Fitting an antibody Fv to a Prevotella SprT-like protein

This site posed a mixed chemical problem: aromatic and aliphatic side chains that needed covering lay among histidines, basic residues and glycine-containing segments whose backbone needed polar partners. The target was an SprT-like family protein from an unclassified Prevotella, possibly just one domain of it. All structures and binding effects here were inferred by computation, and none was observed experimentally.

Target sequence: MNKITKEDIRVRYKEYNQLYFGNQLKYCKFSVQKMSWCEGMYTYKKEKDGIIEGRIWLTNDIDWTEETLREVIIHEMIHHYVKTIDRKWGGLFGHGRLFRRQCKRLKRDYGLTIRIHSRLPRINNK

Starting Fv: VH: EVQLVESGGGLVKPGGSLKLSCAASGFTFSFYWMSWVRQTPEKRLEWVATIDPGGSETYYPDSVKGRFTISRDNAKNSLYLQMSSLRSEDTAMYYCARGGSYSSHYPVFEYWGQGTSVTVSS VL: EIVLTQSPALMAASPGEKVTITCSVSLSVSYGDIFWYQQKSETSPKPWIYGTSIPASGVPVRFSGSGSGTSYSLTISSMEAEDAATYYCQQLHDDTLTFGGGTKLEIK

Folding the sequences together gives this model.
């Protein structure tokens, strides 16, 4: 599934928000672009009224499977949760105690394993 | 190409102050955690400071907390380290390092600059 | 207060030898995040292994990382001359980040 679109992310974000986050996550923007430095990332913009506008990015040069899409999208959704609910990154580089608490919850409650560090195979996509 | 160029190092007396700069290019600076890491004359590596992509959260080891301040100007693609109350043990080569993006799955310090030398000597 | 102790501090190996460098952590790290860096003379360190066992891009397959709890290692299955360098381990636990003292590996 190497030609993902931002709609592919949006559909799964809505599904995973309902299934795994109790629909607690706020609106989030989505982008797809070639990113040689990461498989996915989460960015945000803080408006002057304190509202956090989050964005989830996925790279387009990985041979995505449903399993890897779910893991990486949920990984970024955890950042969105910690940033918008806890108003923090949750530790140095974003993967501290608050982030890992969500990883533990997801493993305990749903059997999901969300990795901090992974390397997925890249495709020669241009 | 990713480039990180440090400047502002020099010779300073104990108790003095110095401000280091790092000019970044070749990537979207505002996407990344940025750090200062130093290497002592004995070749020990020591983490000095880290700042999040938006500039709202900073992290320091106890050895420099209260004396050093990391900051960034995303409009200028620049990272800074304000050092005060300098001690002889702060003598080192100071590297600007690009950490992960907002939520990187890759190494914590992926790219390093060439460094700027700081000597604290009476 | 996490201290990383690398062993040995200095070693030499002949081409083809198996090399093991160890990194002992003073307290068990709850996240298991150990990173390794390679540094050659007059250059800045390069990422080598992250997440205990995941090689960085371009790292030869002869390098592997392993460990858990308080004991971690970097292994070269068959030493090559280009592997002569200083290797540093690094931990990230809670909001602290520390490096080991380094292991200088020389070719015989």
């Amino acid at each position: 599934m190497n030609k993902i679109t931002k709609e592919d992310i949006r559909v799964r974000y809505k599904e995973y928000n309902q299934l795994y986050f109790g629909n607690q996550l706020k609106y989030c923007k989505f982008s797809v672009q070639k990113m040689s430095w990461c498989e996915g990332m989460y960015t945000y913009k803080k408006e002057k009224d304190g509202i956090i506008e989050g964005r989830i990015w996925l790279t387009n040069d990985i041979d995505w499977t449903e399993e890897t899409l779910r893991e990486v999208i949920i990984h970024e959704m955890i950042h969105h949760y910690v940033k918008t609910i806890d108003r923090k990154w949750g530790g140095l580089f974003g993967h501290g105690r608050l982030f890992r608490r969500q990883c533990k919850r997801l493993k305990r409650d749903y059997g999901l394993t969300i990795r901090i560090h992974s390397r997925l195979p890249r495709i020669n996509n241009k | 190409e990713v480039q990180l160029v440090e400047s502002g190092g020099g010779l300073v007396k104990p108790g003095g102050s110095l401000k280091l700069s790092c000019a970044a290019s070749g990537f979207t600076f505002s996407f990344y955690w940025m750090s200062w890491v130093r290497q002592t004359p004995e070749k020990r590596l020591e983490w000095v400071a880290t700042i999040d992509p938006g500039g709202s959260e900073t992290y320091y080891p106890d050895s420099v907390k209260g004396r050093f301040t990391i900051s960034r100007d995303n409009a200028k693609n620049s990272l800074y380290l304000q050092m005060s109350s300098l001690r002889s043990e702060d003598t080192a080569m100071y590297y600007c390092a690009r950490g992960g993006s907002y939520s990187s799955h890759y190494p914590v310090f992926e790219y390093w600059g060439q460094g700027t030398s700081v000597t604290v000597s009476s | 207060e996490i201290v990383l102790t690398q062993s040995p501090a200095l070693m030499a190996a002949s081409p083809g030898e198996k090399v093991t460098i160890t990194c002992s952590v003073s307290l068990s790290v709850s996240y298991g995040d150990i990173f390794w860096y390679q540094q050659k003379s007059e250059t800045s360190p390069k990422p080598w292994i992250y997440g205990t066992s995941i090689p960085a891009s371009g790292v030869p397959v002869r390098f592997s990382g392993s460990g858990s709890g308080t004991s971690y290692s970097l292994t070269i299955s068959s030493m090559e001359a280009e592997d002569a360098a200083t290797y540093y381990c690094q931990q990230l636990h809670d909001d602290t980040l520390t490096f080991g003292g380094g292991t200088k590996l020389e070719i015989k």

Numbering runs sequentially along each chain. Binder residues are marked VH or VL, and unmarked residues belong to the target. The starting design served as the first lead.

Round 1. The binder bearing VH Y102->F was predicted to perform like the current lead. This CDR-H3 tyrosine had packed against Y42, T43, Y44 and W89 of the target, while phenylalanine kept only Y42 and W89. The hydroxyl therefore seemed dispensable in this setting, with the ring probably doing the useful work. Tyrosine stayed.

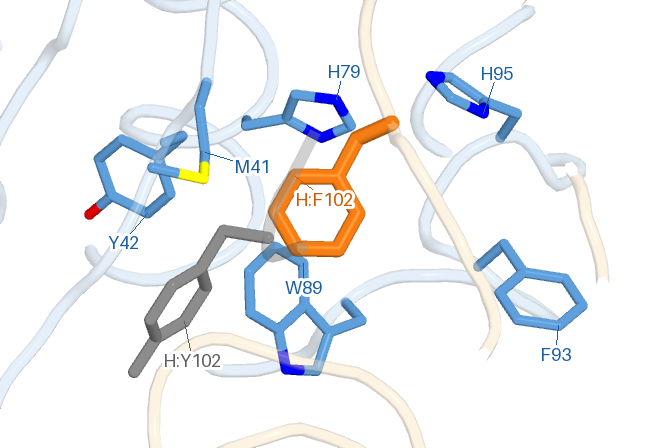
VH Y102->F near target Y42, W89 and F93, with the old side chain in gray, the new one in orange and target residues in blue. Dashes in these pictures mark polar contacts in a single prediction; some don't hold up in repeat predictions, and the text doesn't count them.

Round 2. For VL F35->Y, no effect on affinity was expected. The CDR-L1 phenylalanine had rested against H117, whereas tyrosine found no consistent partner on the target. Losing that contact at no apparent cost suggested it contributed little, and the mutation was not kept.

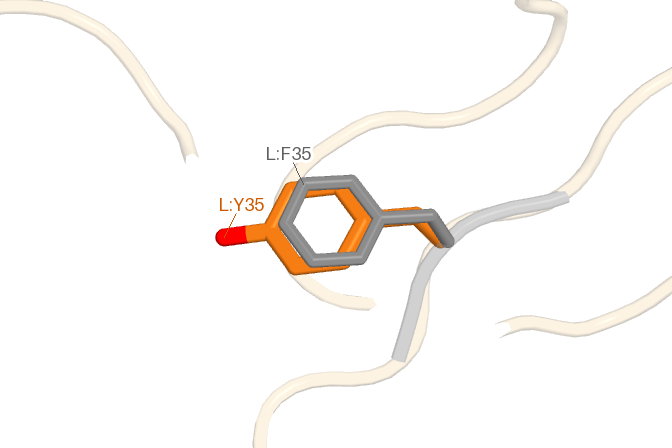
VL F35->Y, with no target residue near enough to be drawn.

Round 3. With VH G54->K/Y59->I, the binder was modelled to stick about as well as the current lead. In CDR-H2, VH G54 had only grazed Y44, but lysine lay against it and hydrogen-bonded to its backbone. Isoleucine at VH 59 kept the L92 contact and reached W89, while giving up the tyrosine's packing and backbone hydrogen bond at G91. VH D52 also let go of W89. Gains and losses may have cancelled, and neither mutation was carried forward.

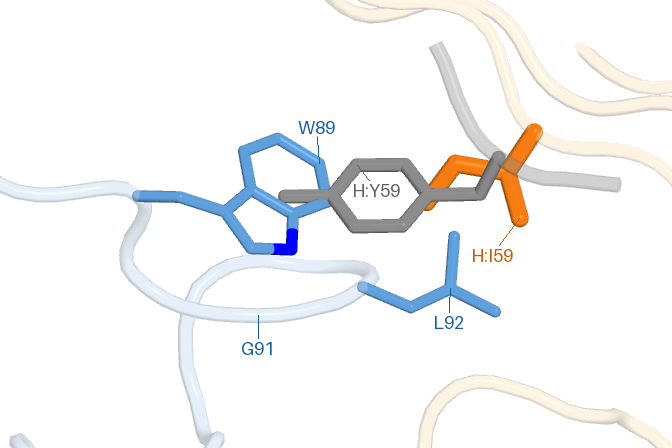
VH Y59->I beside target W89, G91 and L92.

Round 4. VH S104->G/H105->S, placed in the current lead, shifted predicted binding strongly in its favor. Both original CDR-H3 residues had made only glancing contact, the serine near H95 and I116 and the histidine near E39, G40 and I116 to S118. The glycine also touched little, but VH S105 made a backbone hydrogen bond to H117, and VH Y106 now packed against that histidine. Trimming side chains that did little plausibly let the loop settle and use its main chain. The credit belonged to the pair, and this became the current lead.

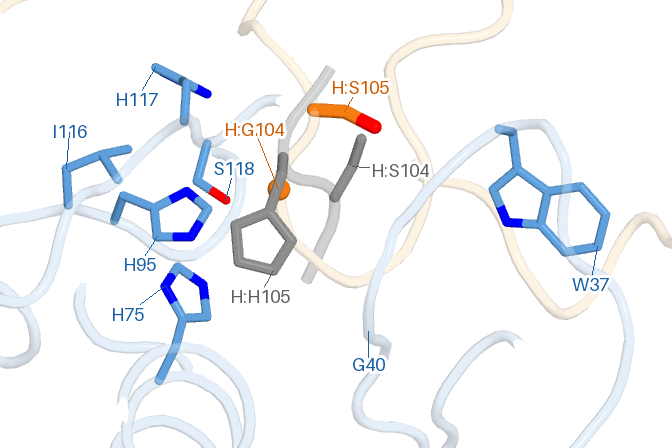
VH S104->G/H105->S among target residues including H75, H95, I116 and H117.

Round 5. VH F31->Y/Y32->F made no real difference to computed binding. These swaps moved a hydroxyl from one CDR-H1 ring to its neighbor. VH Y31 retained the phenylalanine's contacts with W37, M41 and W57 but lost T43, and VH F32 packed on W37, which the tyrosine had only brushed. The extra aromatic contact brought no clear benefit, so the lead was unchanged.

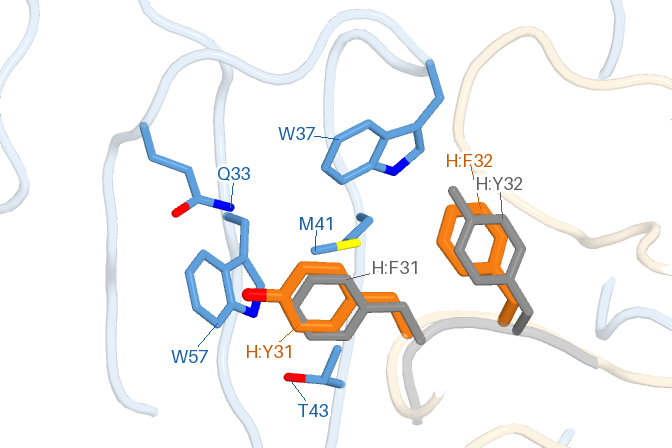
VH F31->Y/Y32->F with target W37, M41, T43 and W57.

Round 6. Against the current lead, the VH F31->Y/Y32->F/S101->G variant won on predicted affinity. The CDR-H1 rings behaved as in round 5, which singled out the glycine as the deciding addition in this background. VH S101 had sat loosely beside W37 and C38, whereas VH G101 made a backbone hydrogen bond to H95. VH S103 traded its bonds to G40 and E76 for main-chain pairing with E39 and packing on H75, and VH S105 lost its bond to H117. Glycine's freedom of backbone angle probably allowed a better overall loop fit. All three mutations entered the lead.

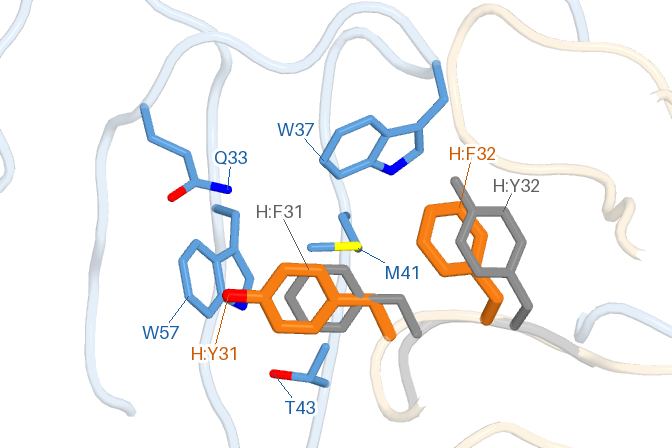
VH F31->Y/Y32->F in the variant also carrying VH S101->G, with target W37, M41 and W57.

Round 7. The binder bearing the reversion VH F32->Y underperformed the current lead in the prediction. Either ring packed on W37, but with tyrosine the backbone bond from VH G101 to H95 disappeared. The hydroxyl may have disturbed the CDR-H3 arrangement that the glycine permitted, which would explain why the ring swaps had looked neutral in round 5. Phenylalanine was retained.

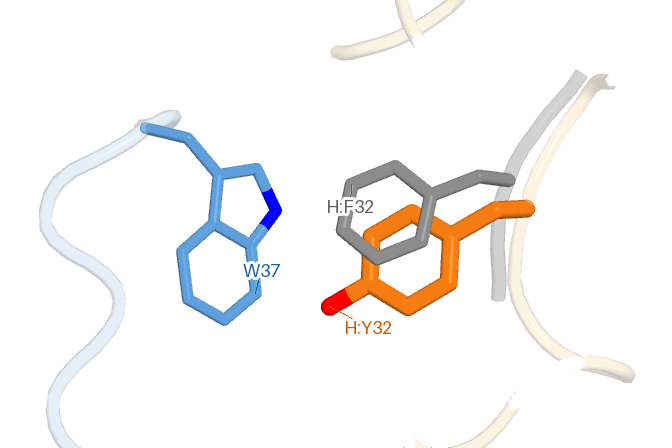
VH F32->Y next to target W37.

Round 8. The expected effect of VH F32->D/E57->Q with VL D33->N on affinity was detrimental. Aspartate at VH 32 largely gave up the ring's packing on W37. In CDR-H2, VH E57 had formed a salt bridge with K83, packed on K88 and W89, and hydrogen-bonded to the W89 backbone; neutral glutamine kept only the W89 packing. VL 33 in CDR-L1 hardly met H117 in either form. The missing ring and missing charge were both reasonable suspects, but could not be separated. The set was dropped.

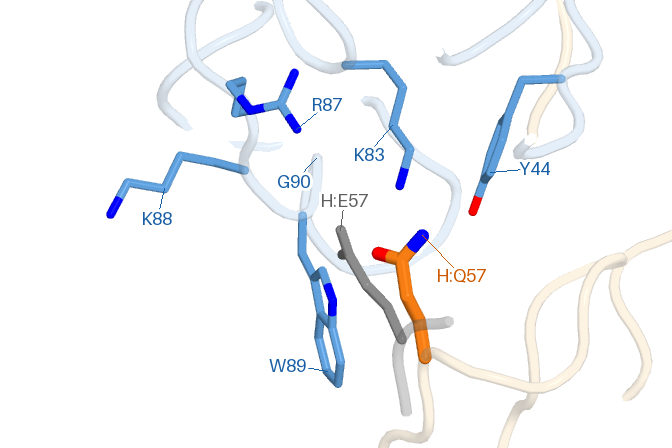
VH E57->Q with target K83, K88 and W89.

Round 9. The VH E57->D binder was predicted to hold the target as well as the current lead. Although shorter, aspartate preserved the K83 salt bridge and both the packing and the backbone bond at W89, losing only K88. Read alongside round 8, this suggested that charge mattered more here than length. Glutamate remained.

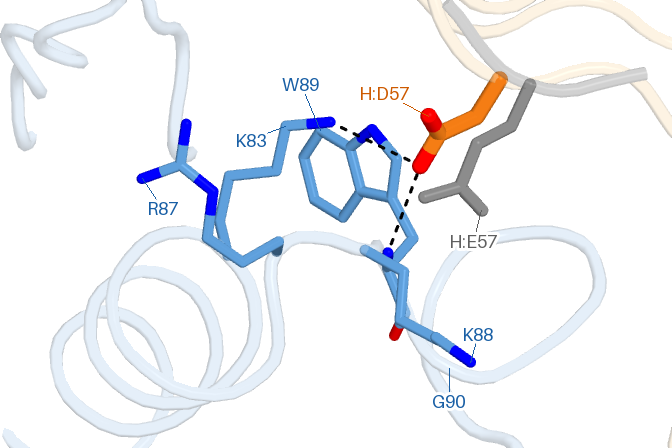
VH E57->D with target K83, K88, W89 and G90.

Round 10. Putting VH P53->T and VL L97->Y into the current lead left modelled binding about where it was. The CDR-H2 proline had packed on W89, while threonine only skimmed T43 and Y44, and VH W33 and VH D52 lost their W89 contacts too. In CDR-L3, the larger tyrosine packed on target L92, which leucine had scarcely reached. Better cover of L92 may have offset poorer cover of W89. Neither mutation was adopted.

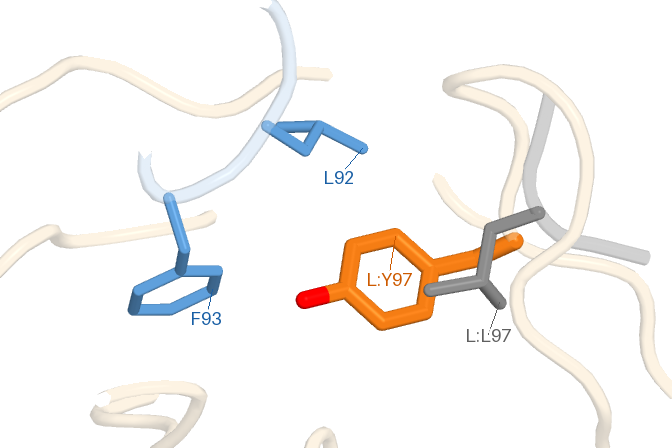
VL L97->Y beside target L92 and F93.

Round 11. VH G54->D/G99->A/G104->S made predicted binding weaker. Each glycine had made only marginal contact, and each replacement gained some: VH D54 packed on and hydrogen-bonded to Y44, VH A99 in CDR-H3 packed on F93, and VH S104 bonded to the G40 backbone. However, VH D52 and VH S56 lost their hydrogen bonds to Y44, and VH S56 lost its bond to K83. The contacts did not settle the cause. Reduced loop freedom or crowding of acids in CDR-H2 were possibilities, and the lead stood.

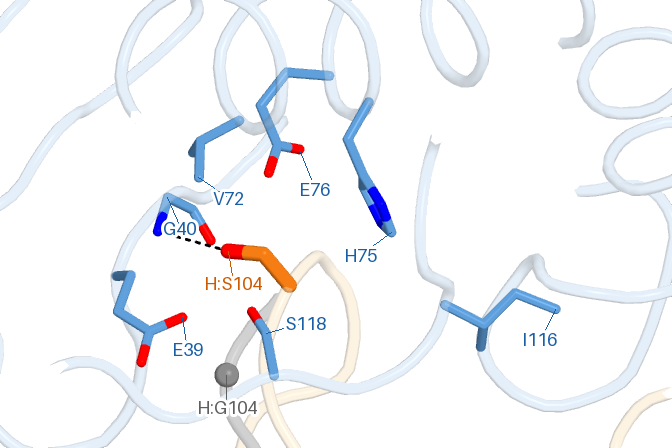
VH G104->S among target E39, G40, H75, E76 and I116.

Round 12. Against the current lead, the VH T50->Y/Y106->E variant lost heavily on computed affinity. Tyrosine at VH 50 in CDR-H2 kept the threonine's L92 contact and added a hydrogen bond to the F93 backbone, but VH W33 came away from W89 and L92. Glutamate at VH 106 still lay against H117, though without an aromatic face to offer it. Excess bulk beside L92, the loss of the ring, or both may have been responsible. Both were discarded.

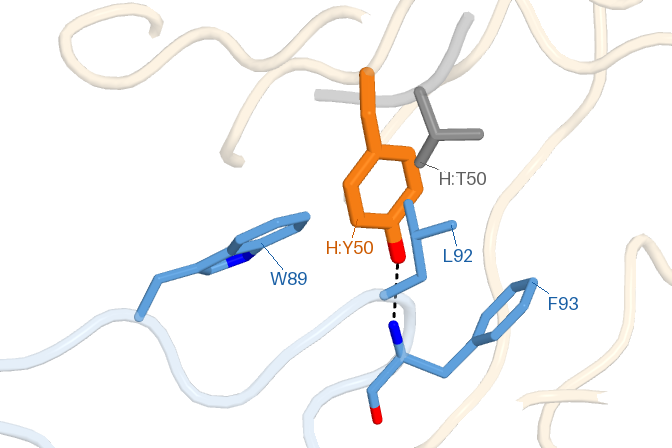
VH T50->Y with target W89, L92 and F93.

Round 13. The binder bearing VH G54->N was predicted to outperform the current lead. Where glycine had barely reached Y44, asparagine packed against it and hydrogen-bonded to its backbone. VH W33 and VH D52 lost contact with W89, but VH Y59 picked it up, and VH E57 bonded to the G90 backbone. A compact neutral amide seemed well suited to this spot. Lysine and aspartate had also engaged Y44, but only in company with other mutations, so their own effects remained unknown. This variant became the lead.

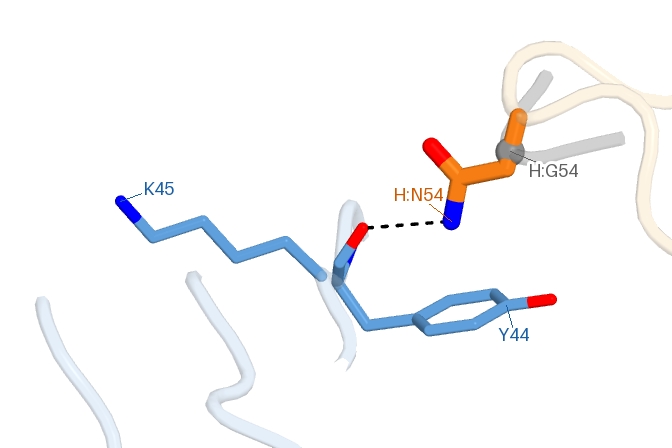
VH G54->N next to target Y44 and K45.

Round 14. For VH Y31->V/G99->R/S103->N, the predicted effect on affinity was severely detrimental. No reliable bound arrangement emerged, so the new contacts could not be read. In the lead, VH Y31 had covered W37, M41 and W57, VH G99 had sat lightly by F93, and VH S103 had paired its backbone with E39 and G40 while packing on G40 and H75. Shrinking the ring and enlarging small CDR-H3 residues could each have spoiled the fit. None was kept.

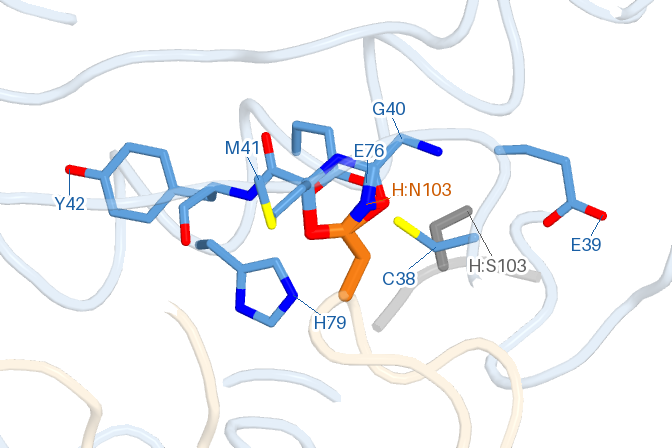
VH S103->N with target E39, G40, M41 and E76.

The best design overall was the round 13 lead, carrying VH F31->Y/Y32->F/G54->N/S101->G/S104->G/H105->S with VL unchanged. It was predicted to bind far better than the start, with a confidently modelled interface.

Final Fv: VH: EVQLVESGGGLVKPGGSLKLSCAASGFTFSYFWMSWVRQTPEKRLEWVATIDPNGSETYYPDSVKGRFTISRDNAKNSLYLQMSSLRSEDTAMYYCARGGGYSGSYPVFEYWGQGTSVTVSS VL: EIVLTQSPALMAASPGEKVTITCSVSLSVSYGDIFWYQQKSETSPKPWIYGTSIPASGVPVRFSGSGSGTSYSLTISSMEAEDAATYYCQQLHDDTLTFGGGTKLEIK

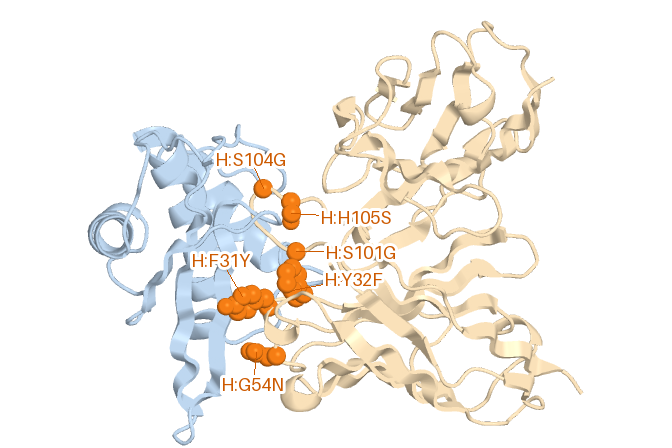
The final complex, with the target in pale blue, the binder in pale orange and side chains differing from the start as orange spheres.

For this target, the predictions favored small residues in the middle of CDR-H3: glycine at VH 101 and 104, and serine at VH 103 and 105, whose backbones bonded to E39, G40 and H117 in the final model. They favored aromatics at VH 31, 32 and 102 over the W37 and M41 patch, specifically phenylalanine at VH 32, and supported keeping VH Y106 against H117 and R119. VH W33, VH W47, VH T50 and VH Y59, with VL L92 and VL D95, enclosed target L92. Around that core, the preferred polar partners were asparagine at VH 54 for Y44 and an acid of either length at VH 57 for K83.

The change to avoid most clearly was tyrosine at VH 32 once VH G101 was present. On the weaker evidence of combined mutations, the predictions also disfavored adding bulk at VH 50, 99, 103 or 104, removing the rings at VH 31, 32 or 106, and neutralizing VH 57.